# Nanobody changes against a Mucispirillum nuclear transport factor 2 family protein

The target is a nuclear transport factor 2 family protein from Mucispirillum.

Target sequence: MIKAENILQKRIEYFKNKEYEKIYDIYSLESEFRRYFENKEIYKKHFEKLIDTLVPESVEIYKVLYNNERAEILFLEKLRDLKEDKLINCYSKSYLVLENGSWKILKEIRESTLNKGV

Starting nanobody, numbered sequentially along the chain: EVQLQASGGGFVQPGGSLRLSCAASGSTSSIYAVGWFRQAPGKEREFVSAIIDIYPFYSYYADSVKGRFTISRDNSKNTVYLQMNSLRAEDTATYYCAPVTPKKKPSEYAYWGQGTQVTVSS

The predicted pose of the binder on its target:
Amino acid sequence: MIKAENILQKRIEYFKNKEYEKIYDIYSLESEFRRYFENKEIYKKHFEKLIDTLVPESVEIYKVLYNNERAEILFLEKLRDLKEDKLINCYSKSYLVLENGSWKILKEIRESTLNKGV
Amino acid sequence: EVQLQASGGGFVQPGGSLRLSCAASGSTSSIYAVGWFRQAPGKEREFVSAIIDIYPFYSYYADSVKGRFTISRDNSKNTVYLQMNSLRAEDTATYYCAPVTPKKKPSEYAYWGQGTQVTVSS
């Protein structure tokens, strides 16, 4: 059985490797992410234009809750801003759903706007 | 196409602060990506800041405002804010907010809606 939290580790690895189309594929068809980005080619082009200096460092899972085909994950994702040499701490909650045997991200919420990086 | 309304402008002395707000008309729109722009009389409209509240949740700033301005979003109110600190005379302009979308660049918009005037003067 594939654990839902593995999706977050895969996402940061895809980010490190600049495989943005694979990031697109981890989002549920029912997500706001998919409504905003019509296809993975659009997402890739958009992401490449917006992010030149941001490097992911790590993800730390604090809590995972399963309920049938749903999961909720509380985590910290650390990104480095290379221009300002600052670490950005992104505290988040992701809601996941099991779709056709694969965990997908349905919704994500940043837990705090205080996490602006320094 | 979502209509956005900028508000919160005013008169302020140099070194002062203001907080601008950007909200969708009505309660039905989700705003995940918003840009702030400004235009002074006789000048071209210029980019100020943008927030993209979609993974990786990045915020952008023009060099002229970095360290002084902070963009943020309040998920519970579906409102985007621009906190402007250490204001200078050259920040005097009409400020506009607009959606950032993957389909259109801001330069392709026909209408910008109403802006909010920020005047920095002693």

Nothing is measured in a lab: every structure and every effect here is a computed prediction.

## CDR3 and the start of CDR2

Round 1 makes P102->L in CDR3, where the proline rests against target Y36, F37 and I42. The variant shows reduced predicted binding, and the starting design remains the reference. The variant cannot be placed reliably on the target. Proline's compact, rigid ring may suit this hydrophobic patch better than a flexible leucine.

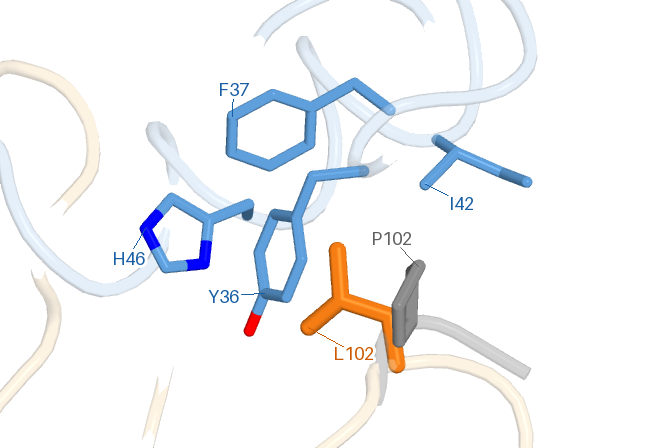
P102->L, with the old side chain in gray, the new one in orange, and target Y36, F37, I42 and H46 in blue. Throughout, dashed lines are the polar contacts of just the one model drawn; only those that persist from model to model count as bonds in the text.

Round 2 makes I52->D/K103->Y. In CDR2, I52 grazes target H46, while K103 in CDR3 forms a salt bridge with target E38. Predicted binding deteriorates, and neither change is kept. No dependable pose emerges. Removing the charge pair or adding a carboxylate in place of a hydrophobic group could each be costly.

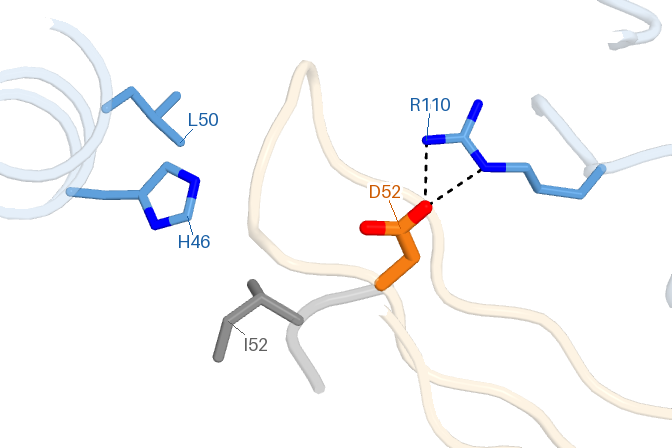
I52->D beside target H46, L50 and R110.

## Contacts across the three loops

Round 3 makes Y32->W/F57->P/V100->I. Y32 in CDR1 lies against target E32, F57 in CDR2 meets target E108 and R110, and V100 in CDR3 brushes target Y36. Relative to the reference, this is predicted to be a better binder, and all three changes carry forward.

Binder W32 and I100 keep the old contacts, while P57 touches target L79 and R110. Target R110 also gains a salt bridge with binder D53 and a hydrogen bond with the backbone of binder I54, and framework N75 reaches target I109. Proline may shape CDR2 to engage the arginine, though its contribution is not isolated.

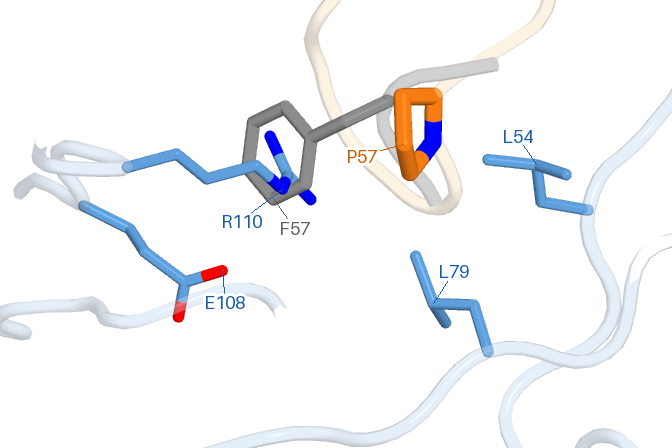
F57->P among target L54, L79, E108 and R110.

## The center of CDR2

Round 4 makes Y55->W/P56->L. Binder Y55 contacts target R11 and hydrogen-bonds to target E77 and, through its backbone, Y43. Binder P56 sits against target F15 and F47. The variant shows reduced predicted binding and is set aside.

The tryptophan lies against target Y27, F33, Y43 and F47, and the leucine against target F15, P56 and L79. The bond to target E77 disappears, and the backbone bond to target R110 moves from binder position 54 to 55. The larger side chains seem to force a less favorable loop arrangement.

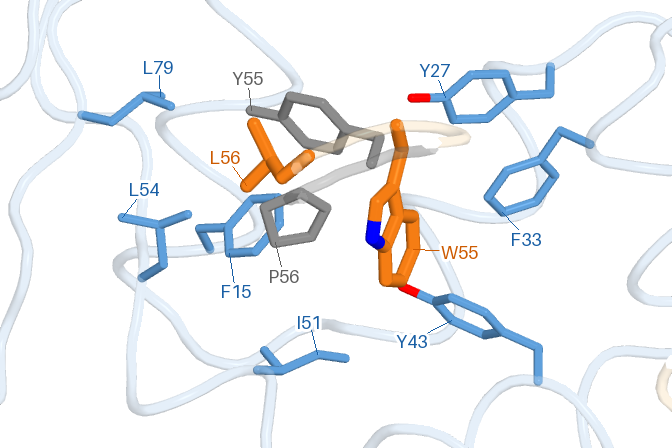
Y55->W/P56->L with target F15, Y27, F33, Y43 and L79.

Round 5 makes P56->A/Y58->F/S59->D. Binder P56 touches target F15 and F47, binder Y58 hydrogen-bonds to target H46 and touches F47 and T53, and binder S59 has no steady partner. Predicted binding deteriorates sharply, so the reference stands. Without a reliable pose, the lost proline ring, the lost hydroxyl and the added charge all remain possible causes.

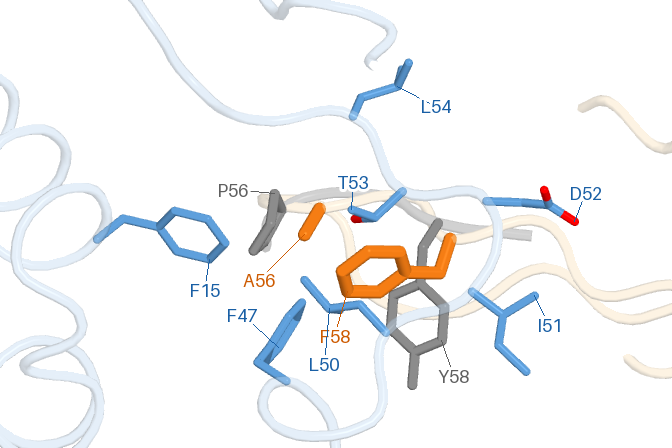
Y58->F and P56->A laid onto the earlier design's pose, near target F15, F47, L50 and T53.

Round 6 makes I54->F. The isoleucine sits among target F33, Y36 and F37, with its backbone bonded to target R110. The change makes the nanobody a better predicted binder than the reference, and it is kept.

Binder F54 retains those contacts and adds target E32. Nearby, binder I52 settles against target H46, and binder P57 and S59 form backbone hydrogen bonds with target L54 and D52, respectively. A broad ring probably fills this aromatic cluster more fully than a branched aliphatic chain.

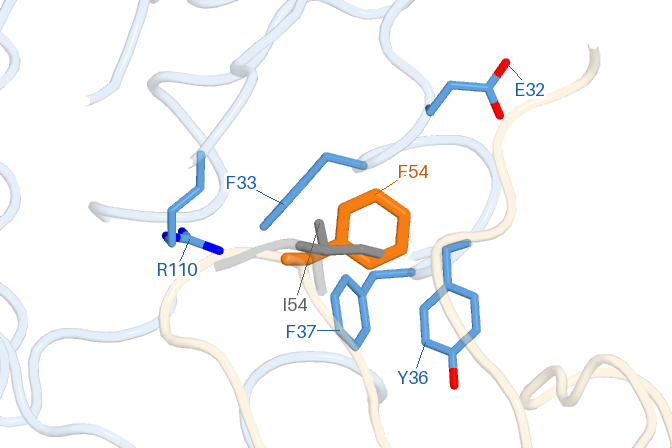
I54->F with target E32, F33, Y36, F37 and R110.

Round 7 makes D53->Y/F54->L/Y55->D. Binder D53 pairs with target R110, and binder F54 occupies the aromatic cluster. Binder Y55 touches target R11, I23 and P56 and bonds to target Y43 and E77. The variant shows greatly reduced predicted binding and is dropped. Its placement is uncertain. Plausibly it suffers from losing a salt bridge and the ring at 54 while bringing an acid near target E77.

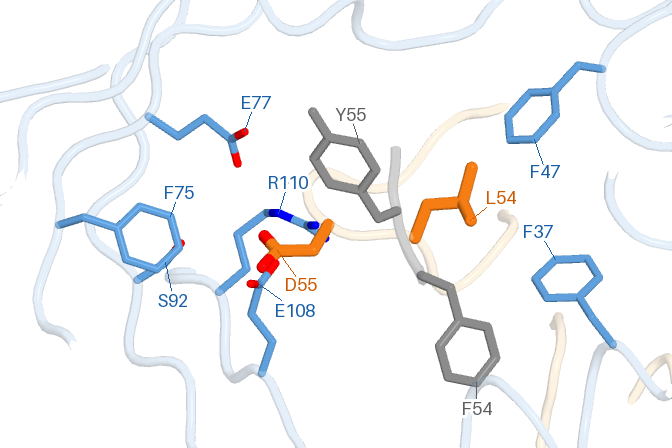
Y55->D and F54->L laid onto the earlier design's pose, near target F37, F47, E77 and R110.

Round 8 makes D53->Y/F54->Y/Y55->W, replacing the same partners of target R110, the aromatic cluster and E77. Modelled binding deteriorates steeply, and the reference is unchanged.

The pose shifts. Binder Y53 holds target R110 by a backbone bond without the salt bridge, and binder Y54 reaches only target Y36 and F37. Binder W55 keeps the old tyrosine's contacts and adds target F15 and F47. Its broader contact apparently does not offset the losses at 53 and 54.

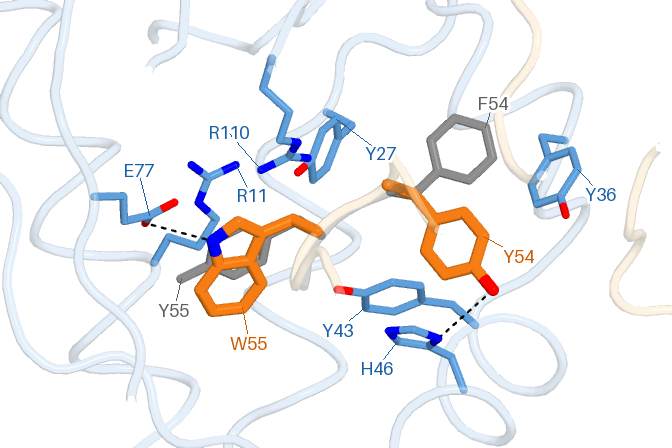
Y55->W and F54->Y with target R11, Y36, Y43, E77 and R110.

## CDR1 and CDR2

Round 9 makes S29->F/Y55->L. S29 in CDR1 has no consistent contact, while binder Y55 touches target R11, I23 and P56 and bonds to target Y43 and E77. Relative to the reference, the pair gives a better predicted binder, and both changes carry forward.

In a shifted pose, binder F29 lies on target E32 and R35, and binder S30 and W32 hydrogen-bond to target E32. Binder L55 touches target R11, F15 and P56 and keeps the backbone bond to Y43. The bond to target E77 is gone, as is that from binder F54 to target R110. The new ring may anchor CDR1 on the aliphatic stems of two charged side chains, but either change could supply the gain.

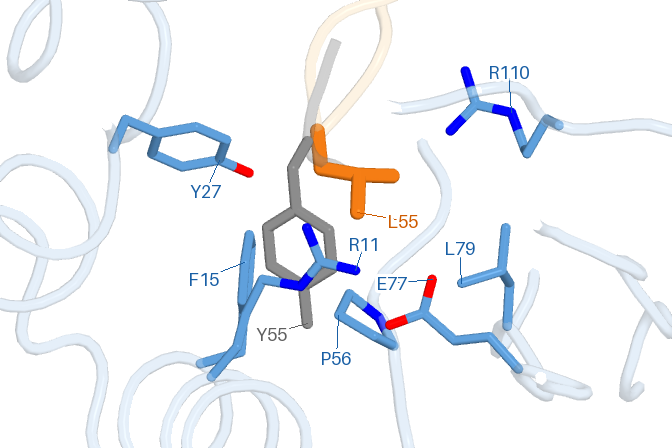
Y55->L with target R11, F15, P56 and E77.

Round 10 makes P57->F/Y58->F. Binder P57 touches target L54 and bonds through its backbone to target T53. Binder Y58 lies along target H46, K49, L50 and T53 and hydrogen-bonds to the target backbone at H46, F47 and L50. The variant shows much weaker predicted binding and is not kept.

Binder F57 contacts target L54, L79 and R110. Binder F58 preserves the packing but cannot make the hydroxyl's bonds, and the salt bridge from binder D53 to target R110 breaks. The added bulk seems a poor trade for these polar contacts.

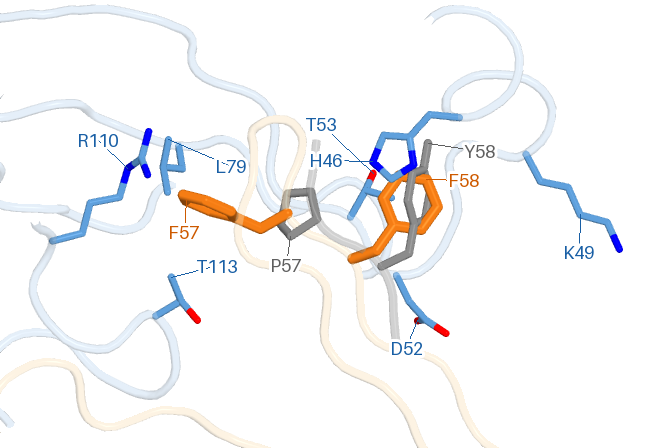
P57->F/Y58->F with target H46, K49, T53, L79 and R110.

Round 11 makes P56->T/Y58->N. Binder P56 meets target F15, F47 and T53 and bonds through its backbone to H46, while binder Y58 holds the target stretch from H46 to T53. Predicted binding deteriorates greatly, and the reference stays. No trustworthy pose results. Small polar side chains probably cannot replace two rings on this largely hydrophobic surface.

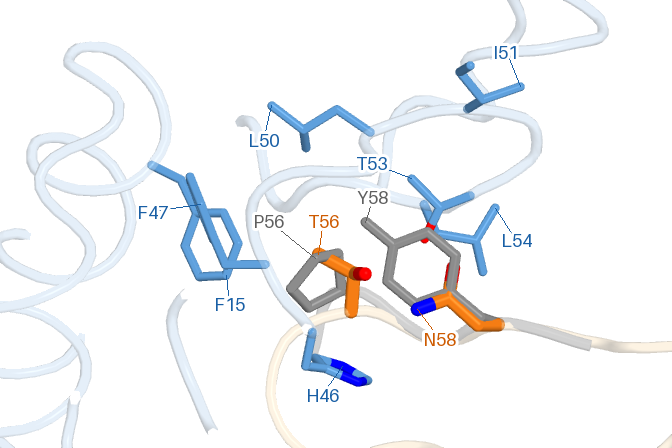
P56->T/Y58->N laid onto the earlier design's pose, near target F15, H46, F47, L50 and T53.

Round 12 makes F29->H/F54->I. Binder F29 covers target E32 and R35, and binder F54 contacts target E32, F33, Y36 and F37. The result is predicted to be a far poorer binder than the reference and is discarded. It has no well-defined pose. Weaker hydrophobic packing at either site could be responsible.

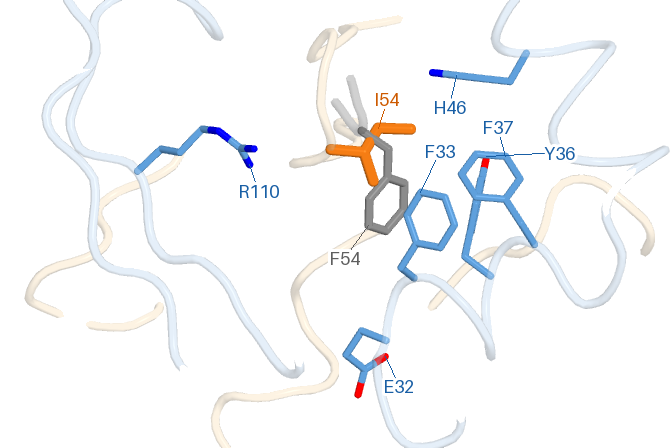
F54->I with target E32, F33, Y36, F37 and H46.

Round 13 makes F29->E/S30->A/P102->G. Binder F29 rests on target E32 and R35, the backbone of binder S30 bonds to target E32, and P102 in CDR3 touches target Y36 and I42. The variant shows strongly reduced predicted binding, so none of the changes is kept.

Binder E29 forms a salt bridge with target K107 but sits close to the like-charged target E32. Binder A30 only skims that glutamate, and binder W32 loses its hydrogen bond to it. Binder G102 trades packing for a backbone bond with target Y36. Charge repulsion and a looser CDR3 are both plausible costs.

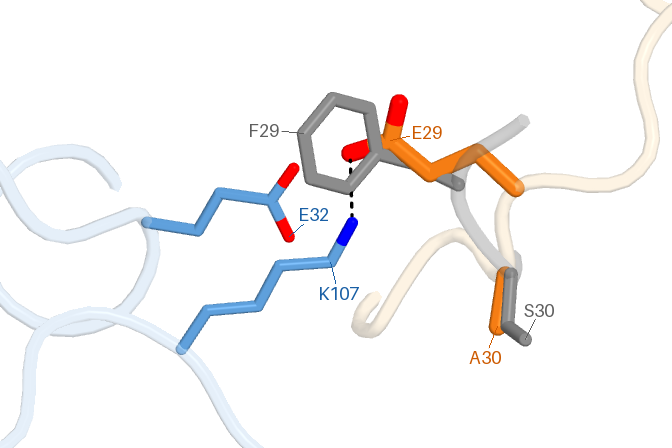
F29->E and S30->A near target E32 and K107, with the old binder laid onto the new pose.

Round 14 makes F29->S/P57->F, restoring two starting residues. Binder F29 contacts target E32 and R35, and binder P57 contacts target T53 and L54. Computed binding deteriorates markedly, and the reference holds.

Binder S29 finds no steady partner, while binder F57 again reaches target L54, L79 and R110. Backbone bonds from binder S30 to target E32 and from binder D53 to target R110 vanish. This fits roles for F29 as an anchor and P57 in shaping the binder's loop, without separating them.

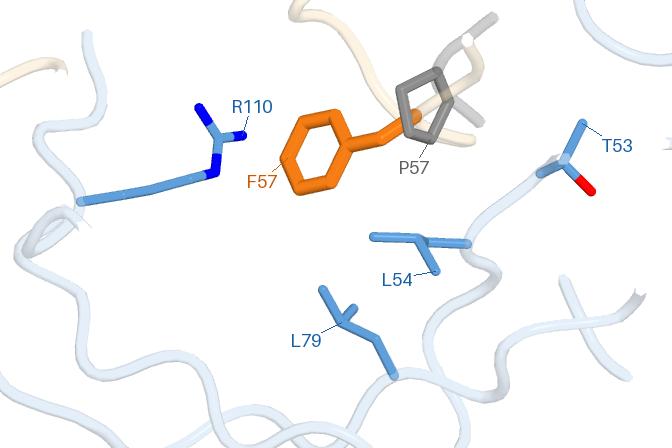
P57->F with target T53, L54, L79 and R110.

Round 15 makes F54->I alone. The phenylalanine sits in the aromatic cluster, its backbone bonded to target H46. Relative to the reference, this gives a far poorer predicted binder, and F54 stays. The variant cannot be placed with confidence. Together with round 6, this single change suggests that the cluster favors an aromatic ring, and it could alone account for round 12.

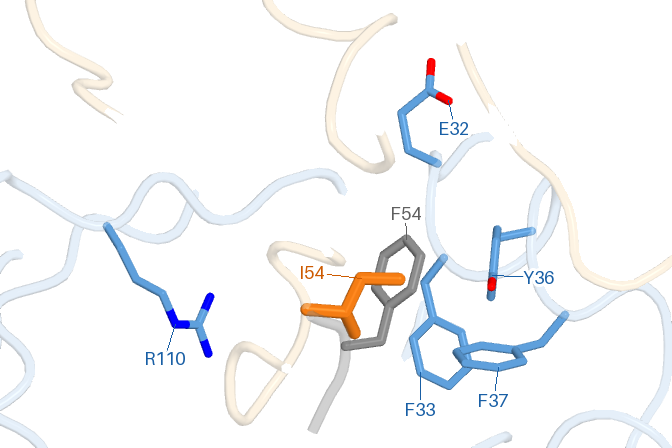
F54->I beside target E32, F33, Y36, F37 and R110.

Round 16 makes D53->A/P56->A. Binder D53 holds target R110 by a salt bridge and a backbone bond, and binder P56 nestles against target F15, F47 and T53. The variant shows greatly reduced predicted binding and is set aside. There is no reliable pose to inspect, but alanine supplies neither the charge nor the rigid ring, and either loss may matter.

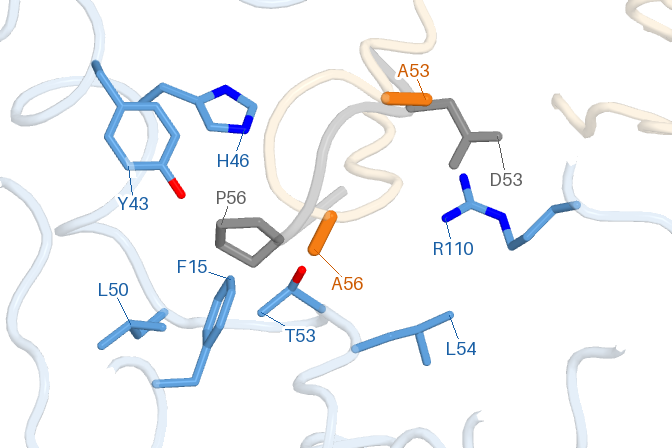
D53->A/P56->A laid onto the earlier design's pose, near target F15, H46, T53 and R110.

## CDR3 beside target Y36

Round 17 makes P102->Y, replacing the proline that touches target Y36 and I42. Predicted binding deteriorates sharply, and P102 is retained.

The tyrosine contacts target Y36, F37, I42 and H46 and adds a backbone bond with Y36. The pose shifts, rearranging the CDR1 hydrogen bonds around target E32 and separating binder I52 from target H46. More local contact may come at the expense of the overall fit. A preference for proline's compact rigidity would also fit the leucine and glycine variants.

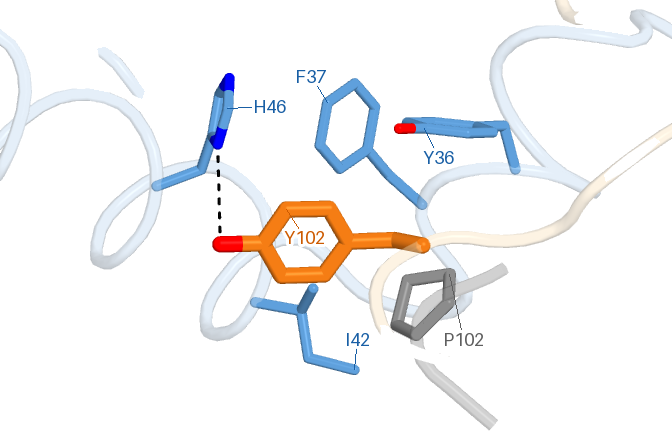
P102->Y with target Y36, F37, I42 and H46.

## The whole interface

The best design is the reference from round 9, carrying S29->F/Y32->W/I54->F/Y55->L/F57->P/V100->I. It has a confidently modelled interface and is predicted to bind far better than the start.

Final sequence: EVQLQASGGGFVQPGGSLRLSCAASGSTFSIWAVGWFRQAPGKEREFVSAIIDFLPPYSYYADSVKGRFTISRDNSKNTVYLQMNSLRAEDTATYYCAPITPKKKPSEYAYWGQGTQVTVSS

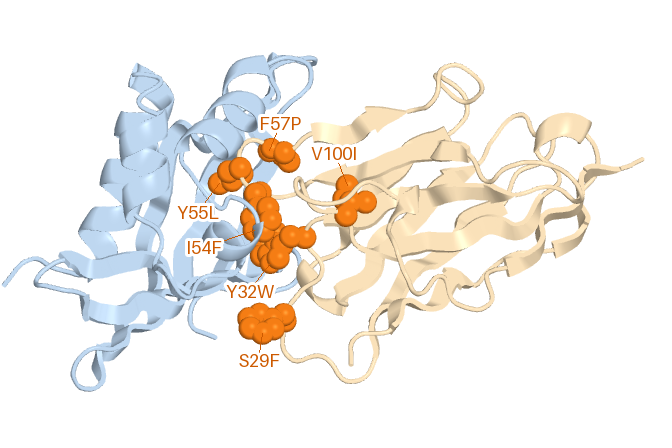
The final complex, with the target in pale blue, the binder in pale orange and side chains that differ from the start as orange spheres.

The predictions favor a binder whose CDR2 carries the interface. The clearest preference is phenylalanine at 54, against target F33, Y36 and F37. Combined changes also support aspartate at 53 for target R110, leucine at 55 near target F15, prolines at 56 and 57, and a tyrosine at 58 whose hydroxyl reaches the target backbone.

On the flanks, the favored design places binder F29 and W32 around target E32, a compact binder P102 against target Y36 and I42, and a positive binder K103 beside target E38. Of these, only position 102 is tested alone. The predictions argue against acids near target E32 or E77, against replacing the interface prolines, and against bulk that gains local contacts while disturbing the surrounding hydrogen bonds and salt bridges.